Interviewer: What is the target, and where is the site?

Designer: It is a DUF1398 family protein from Enterobacteriaceae, possibly a single domain of it. The site is a patch of beta strands and adjoining loops, mixing greasy, polar and charged side chains. Every structure and outcome here is computed, and no binding has been measured.

Interviewer: The target sequence is: MVAKKEYIQGIFWQHRMGTDFSRAATELKNSGIQGVSYHVASGDTVYYGKDGETLLLPGGKKKQLIIASDKNLAYLSYALRTYQAGLTKYSTFCEQIASAGVNLWIADLSRMTISYFTASGYLLREECIPAFLPSDIGHTQKN

The starting binder, a nanobody, is: DVQLQASGGGSVQAGGSLRLSCVASQNISNSNIVGWYRQVPGSQRERVALIWFGVKIYAGSVEGRFTISRDNAKNSIYLQMNNLKPEDSAVYYCRATRRGDYWGQGTQVTVSS

A model of the two together, with the target as the first chain:
């Protein structure tokens, strides 16, 4: 499946800022990744490829985040808006969505959707990921 | 363009087990979100369990008692329901998201005390 763990990690780090997420999702899809799950408490990320292949990237945190038992869609929306505007770091965004009750988000790269789930399995928010076509930008043109 | 056929419901005593099955008329893959919902009269349908790739998501009320699984070769989704309680009585619907949102016709589960 994912033949290059380092390449996938590079995509993740390059595009963790909110405004770049659609680019990251597009690059992952073009690399053969079909889905991503992010486990908010641990920080673990799982990439799902073809034919049942998976790649686990463990979270770097020794202490798990506390997932709020009460869901808060308004706060989730706030966290998304501020992160997408570049006002917060990814670590702050993760703390905020944990406080909003999000235990897990999944990115379905075949449908280009992202869904946010509580610990009790409630779908708190689902949204579309806009497609991004990096080849149209041509920034890798030969110099 | 996908038809879902749910089966396996029935009546059991509390503490008993049932296994629900849902067969899709077309191929479903790991990338399709599939799951089970339930509804009692007068209430909204509630999500019971979802499966997507290796991710399984359960409602808190059924976690530890129910297990969702899938067999892509048979285009089938299963819900193993153990230690059933009277409050689990409902019509159970399977759902698949492919290009659209598709629902099975439902199968009744009745748990007597």
């Amino acid at each position: 499946m994912v033949a290059k763990k380092e390449y996938i990690q590079g995509i993740f780090w390059q595009h963790r800022m909110g405004t770049d997420f659609s680019r990251a999702a597009t690059e992952l899809k073009n690399s053969g990744i079909q889905g991503v799950s992010y486990h908010v408490a641990s920080g673990d990320t799982v990439y799902y490829g073809k034919d049942g292949e998976t790649l686990l990237l463990p979270g770097g945190k020794k202490k798990q985040l506390i997932i709020a038992s009460d869901k808060n869609l308004a706060y989730l929306s706030y966290a998304l808006r501020t992160y997408q505007a570049g006002l917060t770091k990814y670590s702050t965004f993760c703390e905020q969505i944990a406080s909003a009750g999000v235990n897990l988000w999944i990115a379905d790269l075949s449908r280009m959707t992202i869904s946010y789930f509580t610990a009790s399995g409630y779908l708190l928010r689902e949204e579309c990921i806009p497609a991004f076509l990096p080849s149209d930008i041509g920034h890798t043109q030969k110099n | 363009d996908v038809q879902l056929q749910a089966s396996g419901g029935g009546s059991v005593q509390a503490g008993g087990s049932l296994r629900l099955s849902c067969v899709a008329s077309q191929n479903i893959s790991n990338s399709n979100i599939v799951g089970w919902y339930r509804q009692v009269p007068g209430s909204q349908r509630e999500r019971v369990a979802l499966i997507w790739f290796g991710v399984k998501i359960y409602a808190g009320s059924v976690e530890g008692r129910f297990t969702i699984s899938r067999d892509n070769a048979k285009n089938s989704i299963y819900l193993q329901m153990n230690n059933l309680k009277p409050e689990d009585s409902a019509v159970y619907y399977c759902r698949a998201t492919r290009r659209g949102d598709y629902w099975g016709q439902g199968t009744q589960v009745t748990v007597s005390s």

Numbering runs sequentially along each chain and follows no antibody scheme. How do the two meet?

Designer: Mostly through the binder's CDR2 loop, with L50, W52, F53 and I57 lying against the target's strands. In the framework, binder G60 forms a backbone-to-backbone hydrogen bond with target S120. Each trial modifies the running best, initially this design.

Interviewer: What does the first substitution, W52->R in the binder, do?

Designer: It is predicted to be strongly deleterious. The tryptophan spreads across target G35, V36, Y48, I106, A107 and D108, whereas the arginine variant has no reliable placement. Arginine could in principle pair with D108, but a thin, charged chain probably cannot replace a broad ring on this largely nonpolar surface.

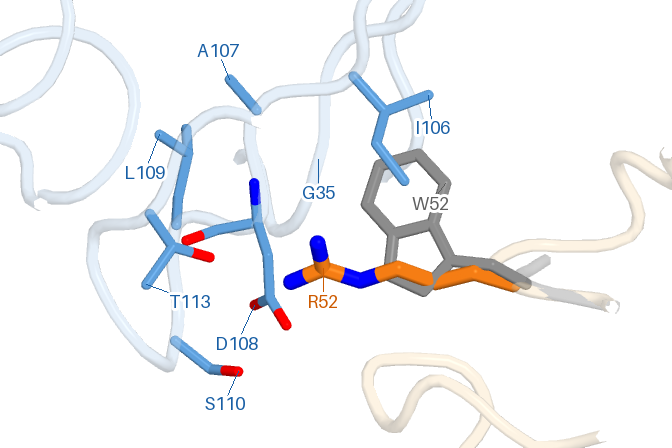
W52->R laid onto the earlier pose near target G35, I106, A107 and D108, with the old side chain gray, the new one orange and target residues blue. Only one of the repeated predictions is pictured each time, with dashes for its possible hydrogen bonds; only those that persist from model to model count as bonds in the text.

Interviewer: How about K56->A, also in CDR2?

Designer: Predicted affinity is lower. The lysine has no consistent contact with the target, yet with alanine the docking becomes uncertain. The contacts don't explain this.

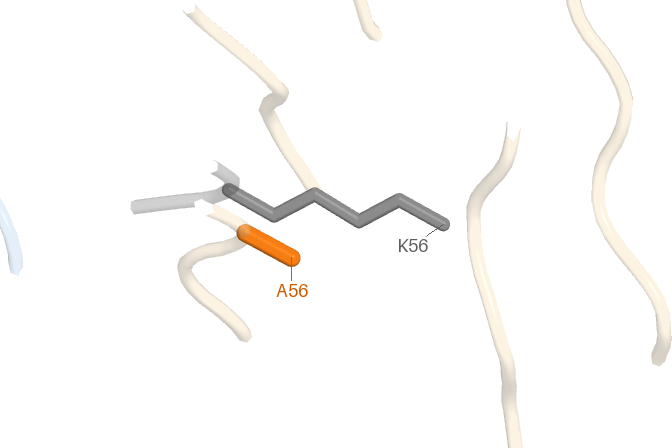
K56->A, with no target residue near enough to be drawn.

Interviewer: And W52->F together with R98->K in CDR3?

Designer: The pair is predicted to weaken binding greatly, and no convincing complex emerges. Binder R98 only grazes target R111, while W52 has broad contacts. Phenylalanine is aromatic but smaller, so it may cover too little of that surface, though the two effects cannot be separated.

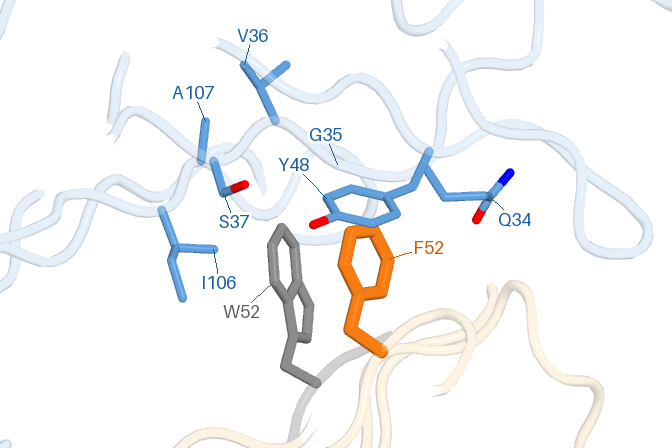
W52->F beside target G35, V36, Y48, I106 and A107.

Interviewer: What comes of S31->N in CDR1 with I57->V in CDR2?

Designer: They are predicted to be very harmful. Binder S31 just brushes target D108 and S110, and I57 rests against target L104, F117 and G121. The variant's position is unresolved. Valine is a carbon short and might loosen that greasy contact, but the larger asparagine could also be responsible.

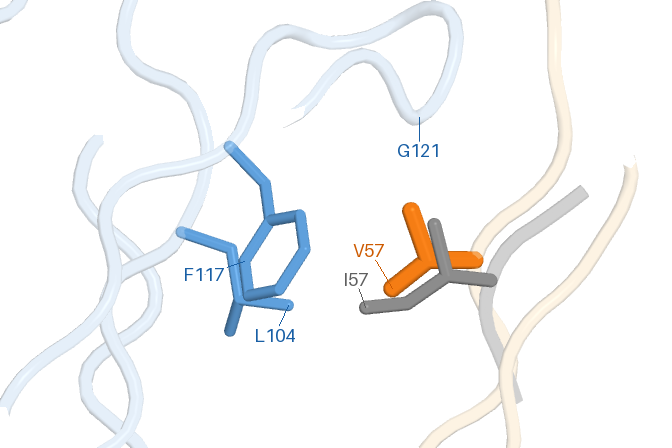
I57->V next to target L104, F117 and G121.

Interviewer: What about I33->V in CDR1?

Designer: Predicted affinity is far lower. The isoleucine only skims target I106, D108 and R111, yet removing one carbon leaves no dependable binding mode. Such light contacts hardly account for that. Perhaps I33 helps support the binder's own loops.

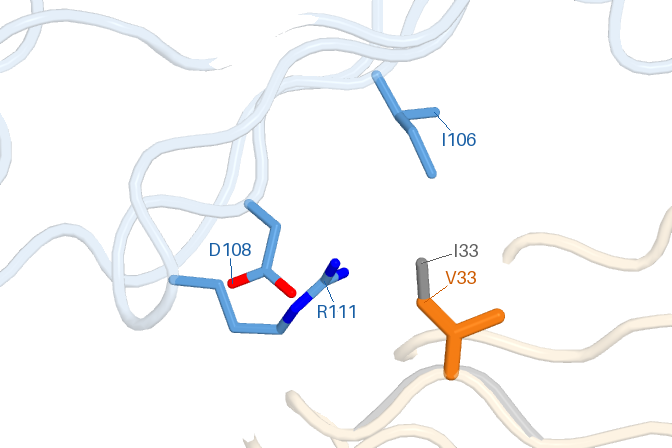
I33->V laid onto the earlier pose, near target I106, D108 and R111.

Interviewer: Back in CDR2, how does F53->S fare?

Designer: It is predicted to be highly deleterious. The phenyl ring lies against target Q34 and Y48, and with serine the binder finds no clear seat. A small polar side chain presumably cannot supply the flat surface that suits a neighbouring tyrosine.

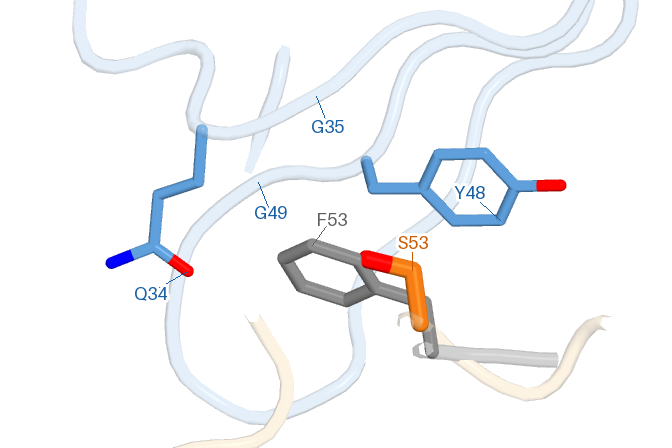
F53->S laid onto the earlier pose, beside target Q34, G35, Y48 and G49.

Interviewer: Suppose S31->R is combined with L50->I.

Designer: That is predicted to weaken binding sharply, leaving the complex poorly defined. Binder S31 sits lightly by target D108 and S110, and L50 leans on target F117. Arginine adds bulk and charge, while isoleucine moves leucine's branch closer to the backbone. Either might spoil the fit.

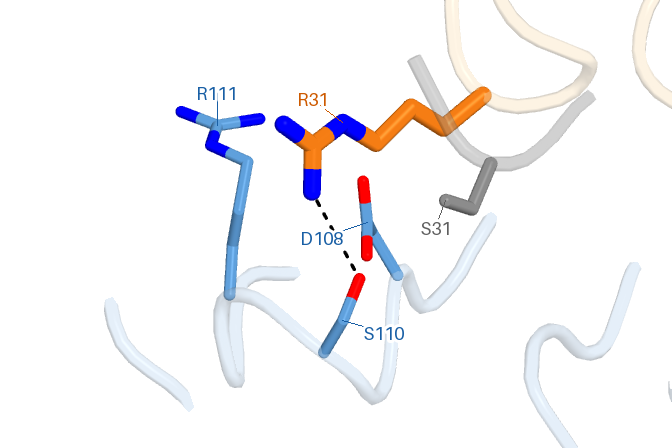
S31->R near target D108, S110 and R111.

Interviewer: What happens with F53->M?

Designer: This substitution is predicted to be very harmful. No trustworthy arrangement replaces the ring's contacts with target Q34 and Y48. Methionine is greasy but flexible, which suggests that hydrophobicity alone is not enough here.

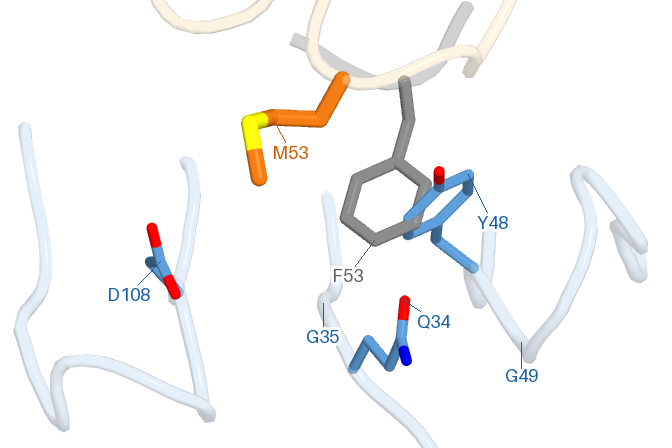
F53->M among target Q34, G35, Y48 and G49.

Interviewer: And V55->T with Y58->F, both in CDR2?

Designer: Predicted affinity falls steeply, and the docking is uncertain. Binder V55 lightly touches target S37, Y48 and L104, and Y58 grazes target S120 and G121. One substitution puts a hydroxyl near greasy residues and the other removes a hydroxyl, but these faint contacts don't reveal which matters.

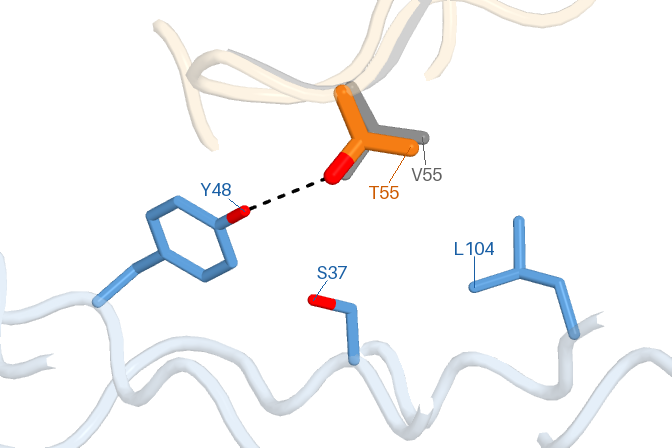
V55->T near target S37, Y48 and L104.

Interviewer: What is the outcome for F53->Y?

Designer: It is predicted to be strongly deleterious. Tyrosine keeps the ring that meets target Q34 and Y48, yet the variant cannot be placed reliably. Taken with serine and methionine, this suggests a need for phenylalanine's particular shape and nonpolar tip.

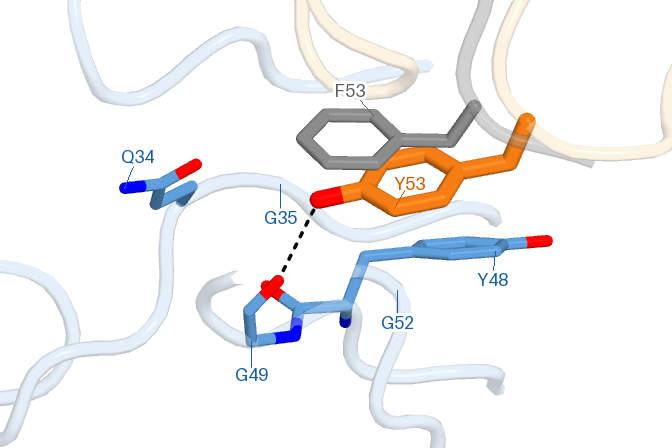
F53->Y beside target Q34, G35, Y48 and G49.

Interviewer: How does I33->V do alongside L50->D?

Designer: The combination is predicted to weaken binding severely, with no credible bound arrangement. Aspartate is a poor chemical match for target F117, which the leucine contacts. But I33->V, at the fringe of target I106, D108 and R111, is already very harmful in the predictions, so the aspartate's share is unknown.

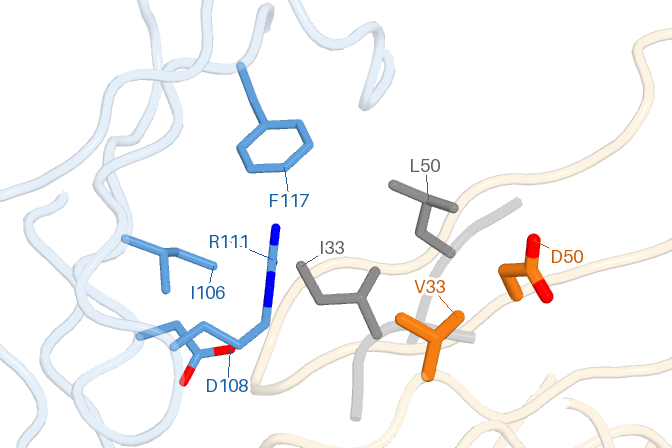
I33->V and L50->D with target I106, D108, R111 and F117.

Interviewer: In CDR3, what about T97->R with R99->D?

Designer: These are predicted to be beneficial. The threonine merely brushes target R111, whereas binder R97 forms a salt bridge with target E126, despite lying close to the like charge of R111. Binder position 99 has no steady target contact before or after. The salt bridge is a plausible cause, but D99 could contribute, perhaps by offsetting positive charge in the loop. Both carry forward into the new running best.

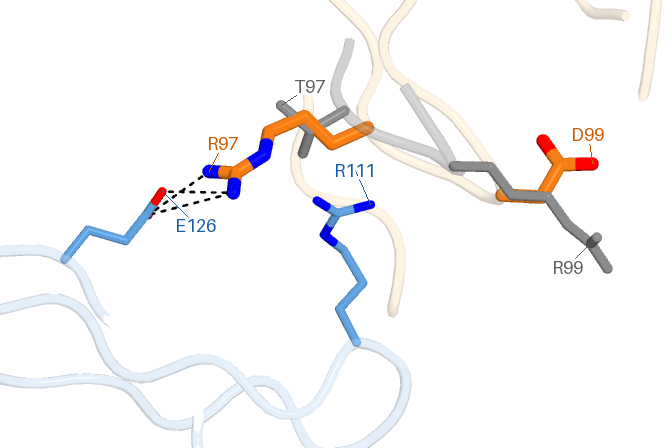
T97->R and R99->D with target R111 and E126.

Interviewer: On that design, what do V55->W and R97->W do?

Designer: Predicted affinity is much lower, and the binder has no settled position. In the running best, V55 nestles against target Y48 and R97 pairs with target E126. Tryptophan cannot form that salt bridge and may be too bulky at 55, so either could be the cause.

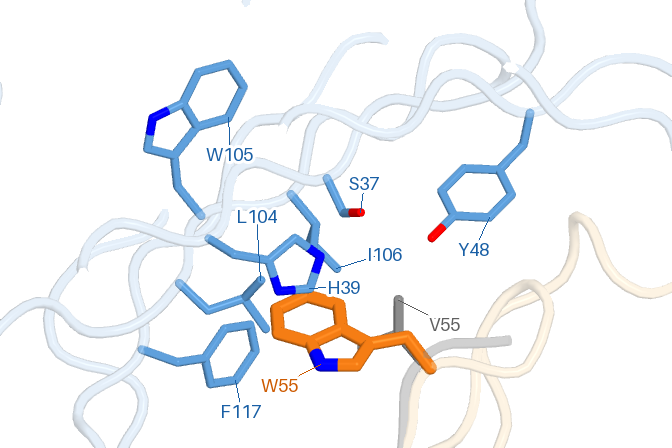
V55->W laid onto the earlier pose, near target S37, Y48, L104 and I106.

Interviewer: And F53->Y in this new background?

Designer: Again it is predicted to be very harmful. Phenylalanine still meets target Q34 and Y48 in the running best, and tyrosine again leaves the docking in doubt. The CDR3 changes apparently do not make the hydroxyl tolerable.

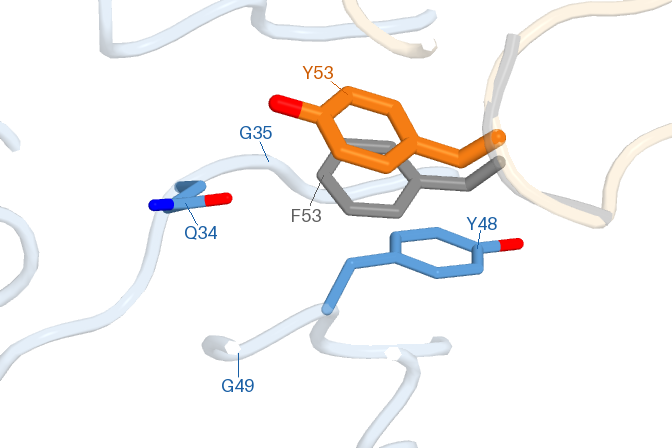
F53->Y next to target Q34, G35, Y48 and G49.

Interviewer: What follows from L50->Y with Y58->F?

Designer: They are predicted to be highly deleterious, and no firm placement results. Tyrosine may crowd target F117 where the leucine fits. However, Y58->F, at the edge of target S120 and G121, also appears in an earlier unfavorable pair, and neither position is tested alone.

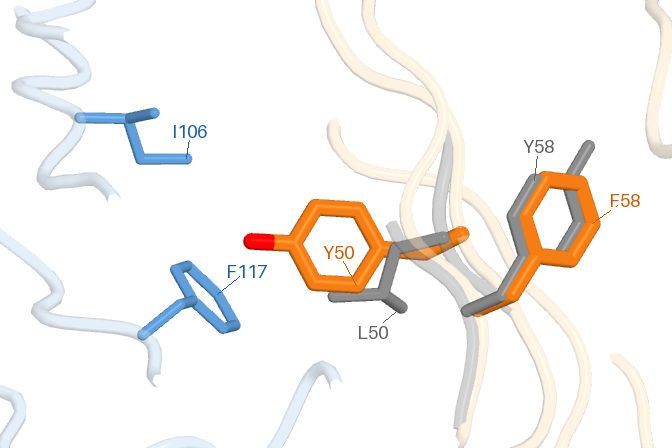
L50->Y and Y58->F laid onto the earlier pose, with target I106 and F117.

Interviewer: How about I33->L with F53->P?

Designer: This pair is predicted to weaken binding greatly. The binder shifts on the target. Its residue 33, formerly brushing target I106 and D108, now grazes only D108. Its P53 loses the ring's contact with target Q34, lies against target Y48 and T54, and makes a backbone hydrogen bond to Y48.

Binder N30 gains contact with target D51 and a backbone hydrogen bond with target G52, and binder N32 hydrogen-bonds to target Q34. Meanwhile binder R47, L50 and W52 lose their contacts with target L123, F117 and V36, respectively. The new polar contacts seemingly fail to repay the lost packing, though neither substitution can be blamed alone.

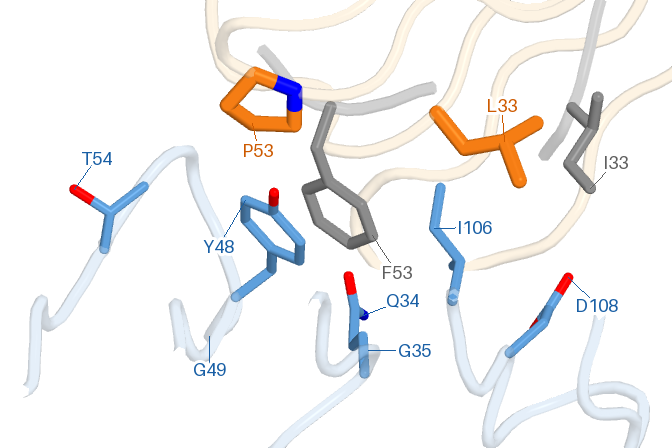
F53->P and I33->L with target Q34, Y48, T54, I106 and D108.

Interviewer: What does G54->S in CDR2 do?

Designer: It is predicted to be helpful. Serine, like the glycine, only brushes target Y48, but binder S31 now rests against target Q34. Serine restricts the backbone more than glycine, so it may steady CDR2 and subtly adjust the neighbouring loop, although that is an inference. It joins the running best.

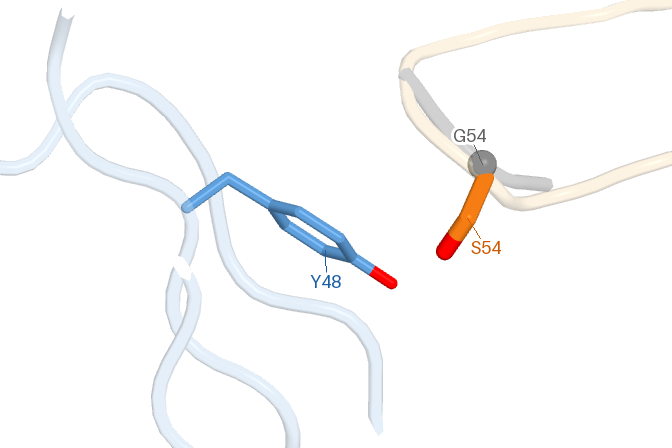
G54->S beside target Y48.

Interviewer: Which design is best overall?

Designer: The one carrying G54->S, T97->R and R99->D. Its predicted affinity is far higher than that of the start, and its interface is modelled with confidence. Its sequence is: DVQLQASGGGSVQAGGSLRLSCVASQNISNSNIVGWYRQVPGSQRERVALIWFSVKIYAGSVEGRFTISRDNAKNSIYLQMNNLKPEDSAVYYCRARRDGDYWGQGTQVTVSS

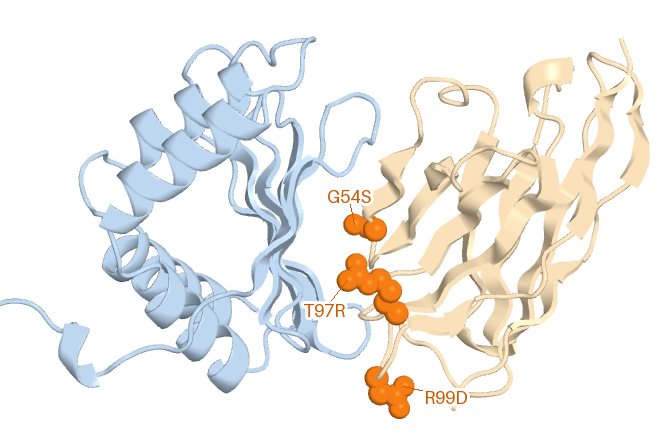
The whole final complex, with the target pale blue, the binder pale orange and side chains that differ from the start as orange spheres.

Interviewer: So what does this target want from a binder?

Designer: The predictions favor a closely fitted, nonpolar CDR2: a broad tryptophan at 52 over the strands around target V36 and I106, and phenylalanine at 53 against target Q34 and Y48. Aliphatic L50 and I57 cover target F117, though they are only ever changed alongside other positions. Around this core, binder S31 meets target Q34, R47 meets target L123, and the G60 backbone bonds to target S120.

They also favor serine at binder position 54, and arginine at 97 reaching target E126, accompanied by D99. They argue against arginine at 52, replacing F53, shortening I33 or trimming K56 to alanine. Even conservative substitutions, and residues with little target contact, can carry a large predicted cost here.